User: The target is a reverse transcriptase zinc-binding domain-containing protein from Paniceae.

Target sequence: MSRQWPCNPVCSLCNQEQETAAHLVLHCSFARQVWERMEEWTQQLVRLPENGIEIVDWWQKELVQLPKKTRKLKAAMMMYCAWNLLKERNRRVFEQKIKNPAEVMQEIKLEVDTRKLACGGPEFS

Starting nanobody, numbered sequentially along its chain: DVQLQASGGGSVQAGGSLRLSCVASQNISSFFSLGWYRQVPGSQRERVALIISGETLYAGSVEGRFTISRDNAKNSIYLQMNNLKPEDSAVYYCRAYETGSYWGQGTQVTVSS

The two are predicted to dock like this:
């Protein structure tokens, strides 16, 4: 069975709305469950995205006027969360495998925690 | 179920110091994040300090005066509060997150002029 590029694909994460970049990353009901877990884990450093906000506006709004260390960590968390939503979408579409929001969250945490070690992050003592 | 017991609050004059403690009923090394919040009656809880992914982060109003730390051997989280101001008066709550949030019962800090 050949893979065809769908003209109006339904989002594979929620199965309810058309897939757009903003929907997939920010507004999908599945994505929002992951962002809620990010909000809890980070104690509201990372916040659930506002309904309807565009990706560029969201990125800029969340990262303005922050101390450098806070901005760097927050940006990494936002990026890893978005990245893992894309990976989960691709897993469902191309590999027919599924993770739930809690499993996606655990993968995000692992990637955030290990990025510092791989990049020569700060020593803990 | 994780239980958190907060202590160390009290009354102090402005410029003074207090050290808050929070003891967990199980090993804290497995938690994803640890923090302290505070709440003044009629307001929402605000995050004061956070340990997450090897970083310590602080609210701007307390940066340089407060220090969060942990002692895994004692299953304890601490908040050292120096140069206290009347606006720091609040109930302070510790929080731990793993698969859900766990909150301490709170400890009152009162700073008089």
């Amino acid at each position: 069975m050949s893979r065809q590029w769908p003209c109006n694909p339904v989002c594979s994460l929620c199965n309810q709305e058309q897939e757009t970049a903003a929907h997939l990353v920010l507004h999908c009901s599945f994505a929002r469950q992951v962002w809620e877990r990010m909000e809890e884990w980070t104690q509201q450093l990372v916040r659930l995205p506002e309904n309807g906000i565009e990706i560029v506006d969201w990125w800029q709004k969340e990262l303005v006027q922050l101390p450098k260390k806070t901005r760097k960590l927050k940006a990494a968390m936002m990026m890893y969360c978005a990245w893992n939503l894309l990976k989960e979408r691709n897993r469902r579409v191309f590999e027919q495998k599924i993770k739930n929001p809690a499993e996606v969250m655990q993968e995000i945490k692992l990637e955030v925690d290990t990025r510092k070690l791989a990049c020569g992050g700060p020593e803990f003592s | 179920d994780v239980q958190l017991q907060a202590s160390g609050g009290g009354s102090v004059q402005a410029g003074g110091s207090l050290r808050l403690s929070c003891v967990a009923s199980q090993n804290i090394s497995s938690f994803f994040s640890l923090g302290w919040y505070r709440q003044v009656p009629g307001s929402q809880r605000e995050r004061v300090a956070l340990i997450i992914s090897g970083e310590t982060l602080y609210a701007g109003s307390v940066e340089g005066r407060f220090t969060i730390s942990r002692d895994n051997a004692k299953n304890s989280i601490y908040l050292q509060m120096n140069n206290l101001k009347p606006e720091d008066s609040a109930v302070y709550y510790c929080r731990a997150y793993e698969t859900g949030s766990y909150w301490g019962q709170g400890t009152q800090v009162t700073v008089s002029s």

Expert: All structures and binding outcomes here are computed predictions, not laboratory measurements.

User: What do p.Ile52Tyr and p.Leu57Thr in the nanobody's CDR2 loop do, together with p.Tyr97Val in CDR3?

Expert: They are predicted to impair binding greatly. Originally, binder Ile52 rests against target Trp41, Thr42 and Met77, binder Leu57 against target Lys69, and binder Tyr97 against target Glu40 and Trp41. The variant has no reliable pose, and the starting design remains the running best.

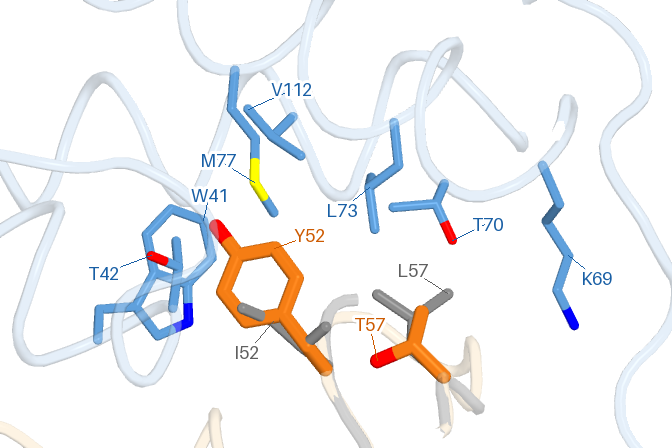
Changes p.Ile52Tyr and p.Leu57Thr are overlaid on the earlier pose, old side chains gray and new orange, with target residues including Trp41 and Lys69 in blue. The close-ups each come from a single predicted structure, whose polar contacts are dashed; a bond that most other predictions lack is treated as absent in the text.

User: What about p.Phe32Lys and p.Ser33Lys in CDR1?

Expert: This pair is predicted to impair binding severely. Both original residues touch and hydrogen-bond to target Trp41, and binder Phe32 also meets target Lys109. Added positive charge may be unwelcome beside that lysine, but the new arrangement is too uncertain to tell.

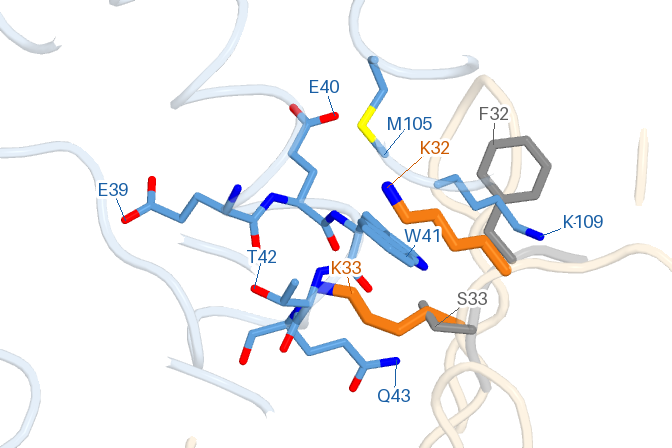
Changes p.Phe32Lys and p.Ser33Lys are laid onto the earlier pose beside target Trp41 and Lys109.

User: And p.Ser33Phe alone?

Expert: It is predicted to impair binding sharply, leaving no dependable pose. Phenylalanine lacks the hydroxyl that bonds to the backbone of target Trp41, and its ring probably needs more room than this close approach allows.

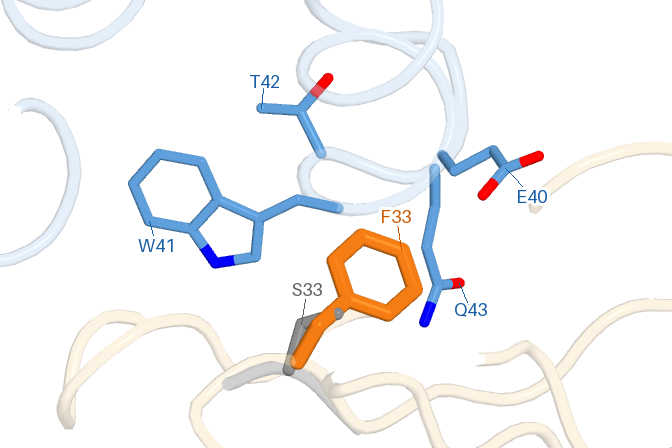
Change p.Ser33Phe is superimposed on the earlier pose near target Trp41 and Gln43.

User: Suppose p.Ser33Phe comes with p.Phe32Arg and p.Leu34Arg?

Expert: The trio is predicted to impair binding heavily and cannot be placed with confidence. Binder Leu34 only grazes target Gln43, whereas the other two original residues hold target Trp41. The phenylalanine is damaging alone, so the arginines' share is unknown.

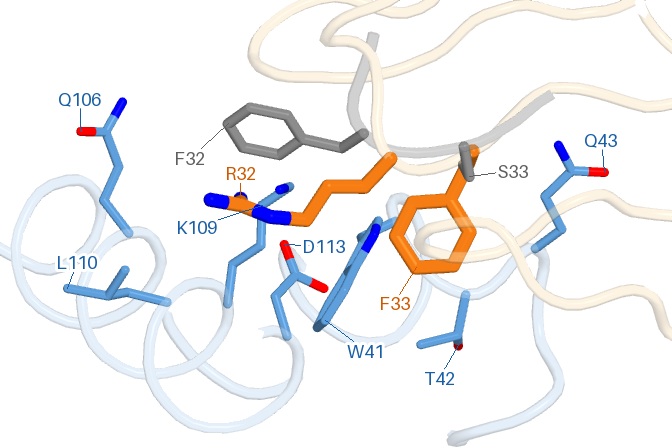
Changes p.Phe32Arg and p.Ser33Phe appear on the earlier pose with target Trp41 and Lys109.

User: How do p.Leu57Phe and p.Tyr97Leu fare?

Expert: Together they are predicted to impair binding greatly. A ring arrives where leucine meets target Lys69, and another disappears from beside target Glu40 and Trp41. Either could spoil the fit, and no trustworthy pose distinguishes them.

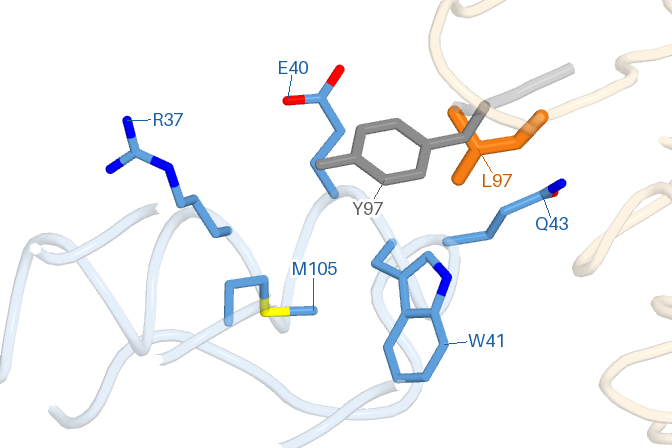
Change p.Tyr97Leu is shown with target Glu40 and Trp41.

User: What does p.Glu55Val do in CDR2?

Expert: It is predicted to improve binding and becomes the running best. The glutamate touches target Leu73 and forms a salt bridge with target Lys116. Valine gives up the bridge but nestles against target Leu73 and Lys69, suggesting that nonpolar packing is worth more here; even lysine offers a hydrocarbon stem. Binder Ser33 also gains contact with target Gln43, and binder Leu57 with target Leu45.

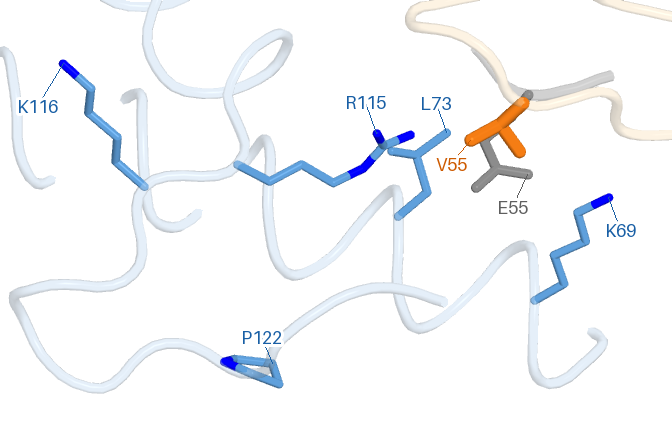
Change p.Glu55Val is drawn among target Lys69, Leu73 and Lys116.

User: And p.Gly54Phe next door?

Expert: That is predicted to impair binding severely. Glycine has no steady partner, while phenylalanine reaches target Lys116. Other contacts form too, but binder Ser33 stops packing against target Gln43, and binder Val55 leaves target Lys69. The loop may need glycine's flexibility more than extra surface.

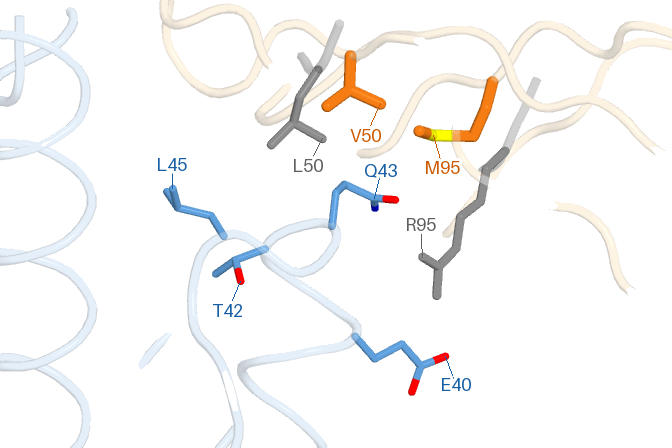
Changes p.Leu50Val and p.Arg95Met are shown near target Gln43 and Leu45.

User: To keep the steps in order, that pair belongs to the one between p.Glu55Val and p.Gly54Phe. What is the result of its three changes, p.Leu34Val, p.Leu50Val and p.Arg95Met, one in each loop?

Expert: They are predicted to impair binding. Binder Val50 and Met95 touch target Gln43 as their predecessors do, while binder position 34 loses its faint contact. The nanobody shifts, however: its Ser33 loses both packing and the hydrogen bond with target Trp41, and its Phe32 parts from target Lys109. Those losses may outweigh new contacts from binder Ile52.

User: So does the following step, p.Gly54Phe, inherit any of them?

Expert: No. Its large predicted loss is relative to the design carrying only p.Glu55Val, which remains the running best.

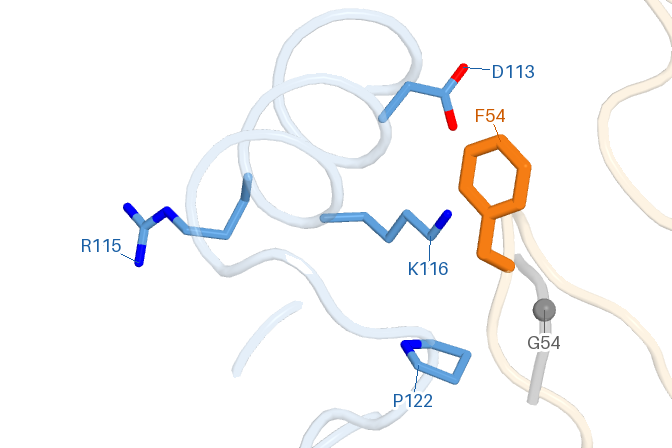
Change p.Gly54Phe appears with target Asp113 and Lys116.

User: What happens with p.Phe32Lys, p.Val55Leu and p.Arg95Tyr?

Expert: This step is predicted to impair binding greatly. It alters side chains facing three target patches: Trp41 with Lys109, Lys69 with Leu73, and Gln43. No credible pose emerges, so the cause stays unresolved.

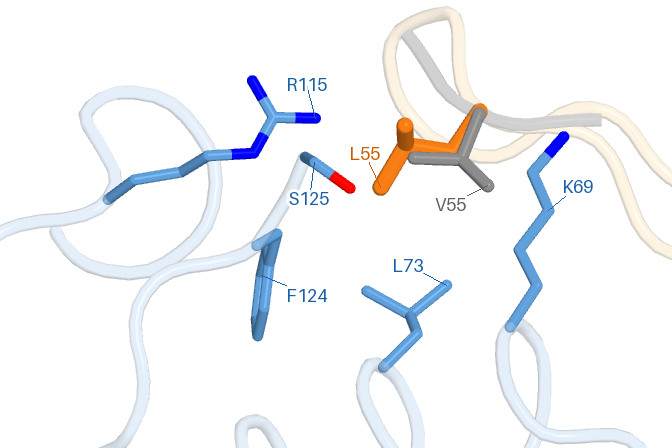
Change p.Val55Leu is overlaid on the earlier pose near target Lys69 and Leu73.

User: How about p.Phe32Leu with p.Thr56Ser?

Expert: The pair is predicted to improve binding, and both join the running best. Binder Leu32 keeps the packing against target Trp41 and Lys109 and recovers a backbone hydrogen bond to that tryptophan. Binder Ser56 preserves threonine's backbone bond to target Lys69. Binder Leu50 now reaches target Leu45, and binder Arg95 bonds to target Gln44. Smaller side chains may let the loops settle better, though neither change is isolated.

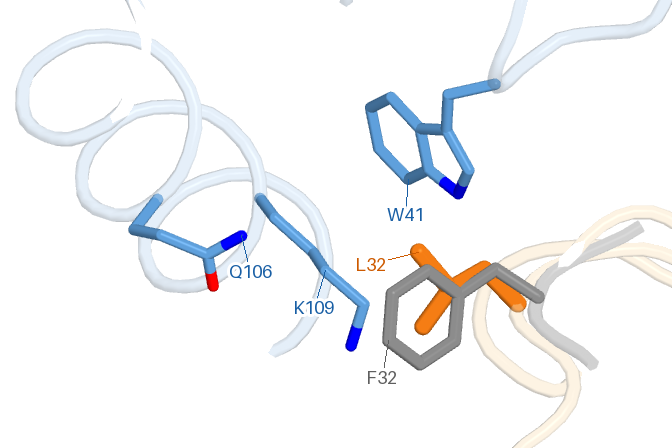
Change p.Phe32Leu is shown beside target Trp41 and Lys109.

User: What of p.Ser33Gly, p.Gly54Asp and p.Arg95Phe?

Expert: They are predicted to impair binding sharply, with no reliable placement. In the running best, binder Ser33 hydrogen-bonds to target Trp41 and Gln43, binder Arg95 to target Gln44, and the backbone of binder Gly54 to target Lys116. Removing two polar side chains plausibly undoes much of this network.

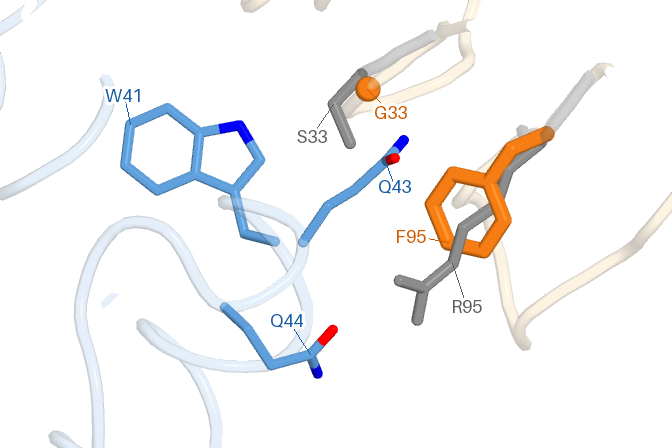
Changes p.Ser33Gly and p.Arg95Phe are laid onto the earlier pose with target Trp41, Gln43 and Gln44.

User: And p.Ser33Arg, p.Leu57Ala and p.Tyr97Asp?

Expert: These are predicted to impair binding heavily. The pose is uncertain, but arginine may crowd target Trp41, alanine offers less surface to target Lys69 and Thr70, and aspartate could repel target Glu40.

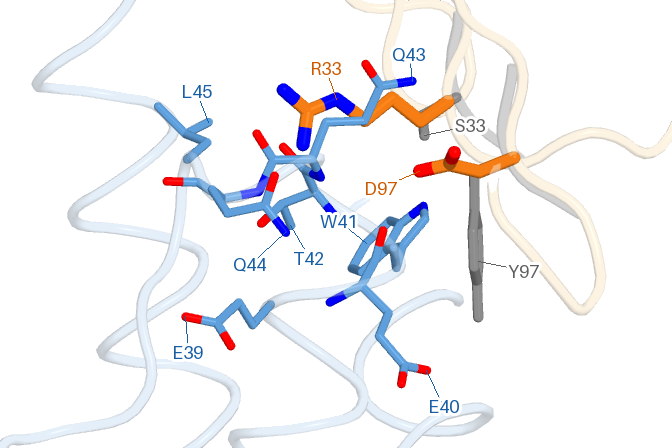
Changes p.Ser33Arg and p.Tyr97Asp are superimposed on the earlier pose near target Glu40, Trp41 and Gln43.

User: What if p.Tyr97Asp is paired with p.Ser33Gly?

Expert: That too is predicted to impair binding greatly, and the new contacts cannot be trusted. Target Trp41 loses both the serine hydroxyl and the tyrosine ring as partners, and either loss could matter.

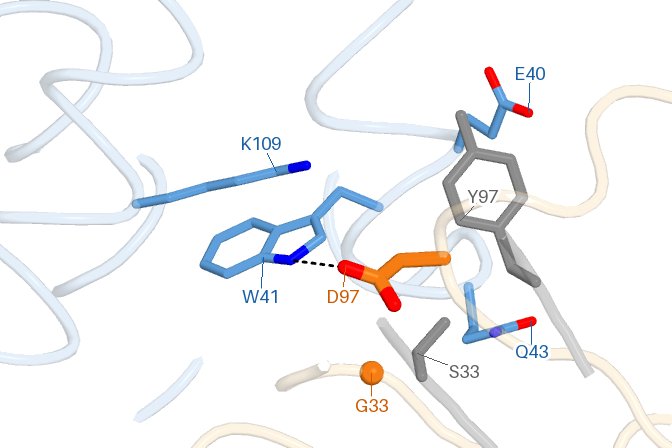
Changes p.Tyr97Asp and p.Ser33Gly appear with target Glu40, Trp41 and Gln43.

User: How do p.Ser33Met, p.Gly35Arg and p.Gly54Gln turn out?

Expert: The combination is predicted to impair binding severely and finds no convincing pose. Methionine cannot replace serine's hydroxyl bonds, and long side chains may not fit where binder Gly35 skims target Gln43 and binder Gly54 meets target Lys116.

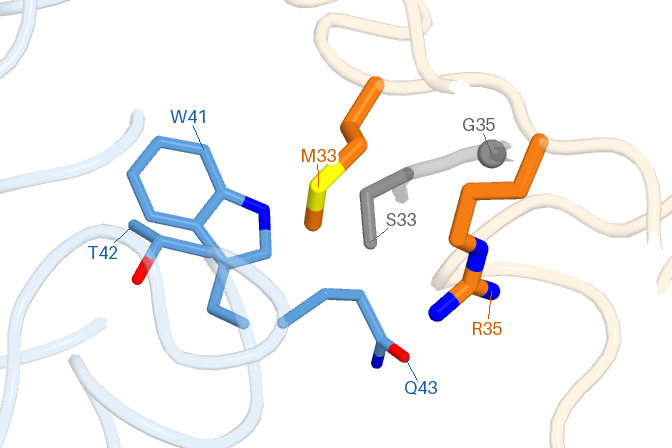
Changes p.Ser33Met and p.Gly35Arg are drawn with target Trp41, Thr42 and Gln43.

User: In CDR2, what about p.Ile52Tyr, p.Tyr58Met and p.Ala59Glu?

Expert: They are predicted to impair binding greatly. Binder Tyr58 only brushes target Pro67 and Thr70, and binder Ala59 has no stable contact. Tyrosine may be too bulky for isoleucine's place against target Trp41, Thr42 and Met77, but it is never tried alone and the pose is unresolved.

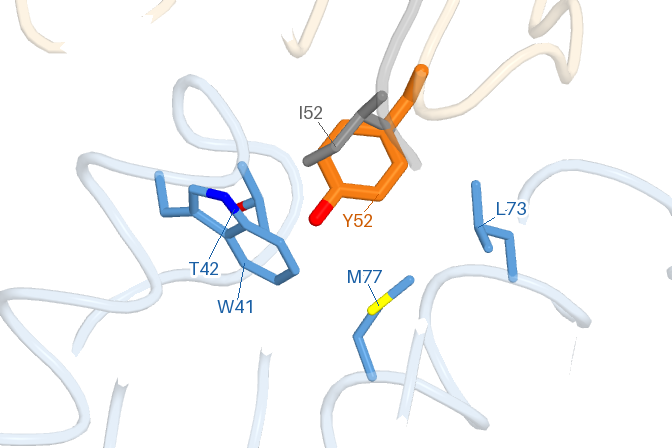
Change p.Ile52Tyr is shown with target Trp41, Thr42, Leu73 and Met77.

User: And p.Ile52Leu by itself?

Expert: It is predicted to leave binding about unchanged, so the running best keeps isoleucine. Leucine retains the same partners and adds target Leu73. Perhaps offsetting this, binder Leu50 loses target Leu45, and binder Ser53 loses its hydrogen bond to target Asp113.

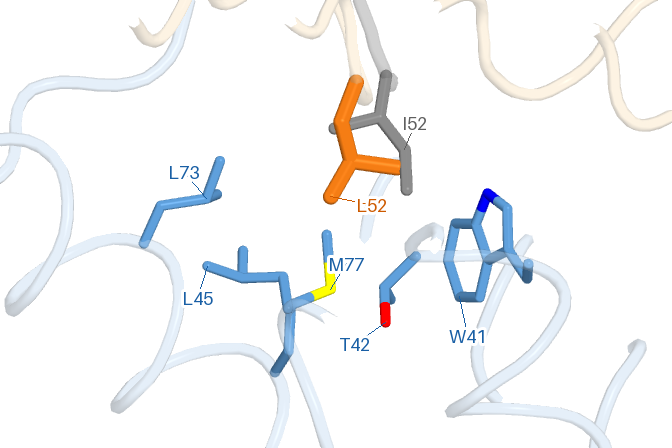
Change p.Ile52Leu appears among target Trp41, Leu73 and Met77.

User: What does p.Ile52Leu do alongside p.Ser53Ala and p.Leu57Val?

Expert: This set is predicted to improve binding and becomes the running best. Binder Leu52 again adds target Leu73, which binder Val57 also reaches while keeping target Lys69 and Thr70. Binder Ala53 gives up the bond to target Asp113 and only grazes target Val112 and Lys116. Since p.Ile52Leu alone is neutral, the gain seems to need at least one companion, perhaps through better packing around target Leu73.

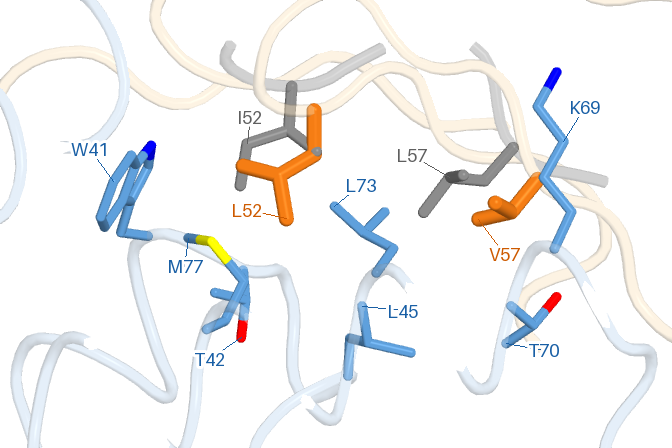
Changes p.Ile52Leu and p.Leu57Val are shown with target Trp41, Lys69, Thr70 and Leu73.

User: Which design is best overall?

Expert: It combines p.Phe32Leu, p.Ile52Leu, p.Ser53Ala, p.Glu55Val, p.Thr56Ser and p.Leu57Val, which together are predicted to improve binding greatly over the start, with a confidently modelled interface.

Its sequence: DVQLQASGGGSVQAGGSLRLSCVASQNISSFLSLGWYRQVPGSQRERVALILAGVSVYAGSVEGRFTISRDNAKNSIYLQMNNLKPEDSAVYYCRAYETGSYWGQGTQVTVSS

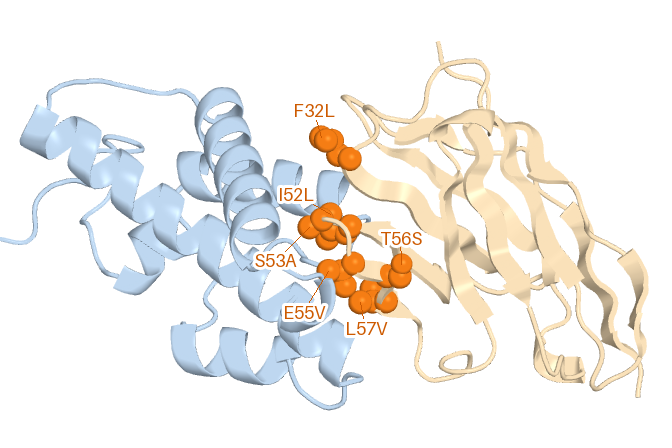
The whole complex shows the target in pale blue, the binder in pale orange and the changed side chains as orange spheres.

User: What does this target want from a binder?

Expert: The predictions favor a polar grip around target Trp41, Gln43 and Gln44, with hydrogen bonds from the binder's small Ser33, its framework Tyr37 and Arg47, and its Arg95. Binder Leu32 and aromatic Tyr97 lie against the tryptophan, and binder Leu50 covers target Gln43 and Leu45.

They also favor modest aliphatic side chains at binder positions 52, 55 and 57, near the target's helical patch of Lys69, Leu73 and Met77, even at the cost of a salt bridge. The clearest thing to avoid is a bulky ring at binder position 33 or 54. Replacing binder Arg95 or Tyr97, putting tyrosine at binder position 52, or adding positive charge to CDR1 also looks unfavorable, though that evidence comes only from combined changes.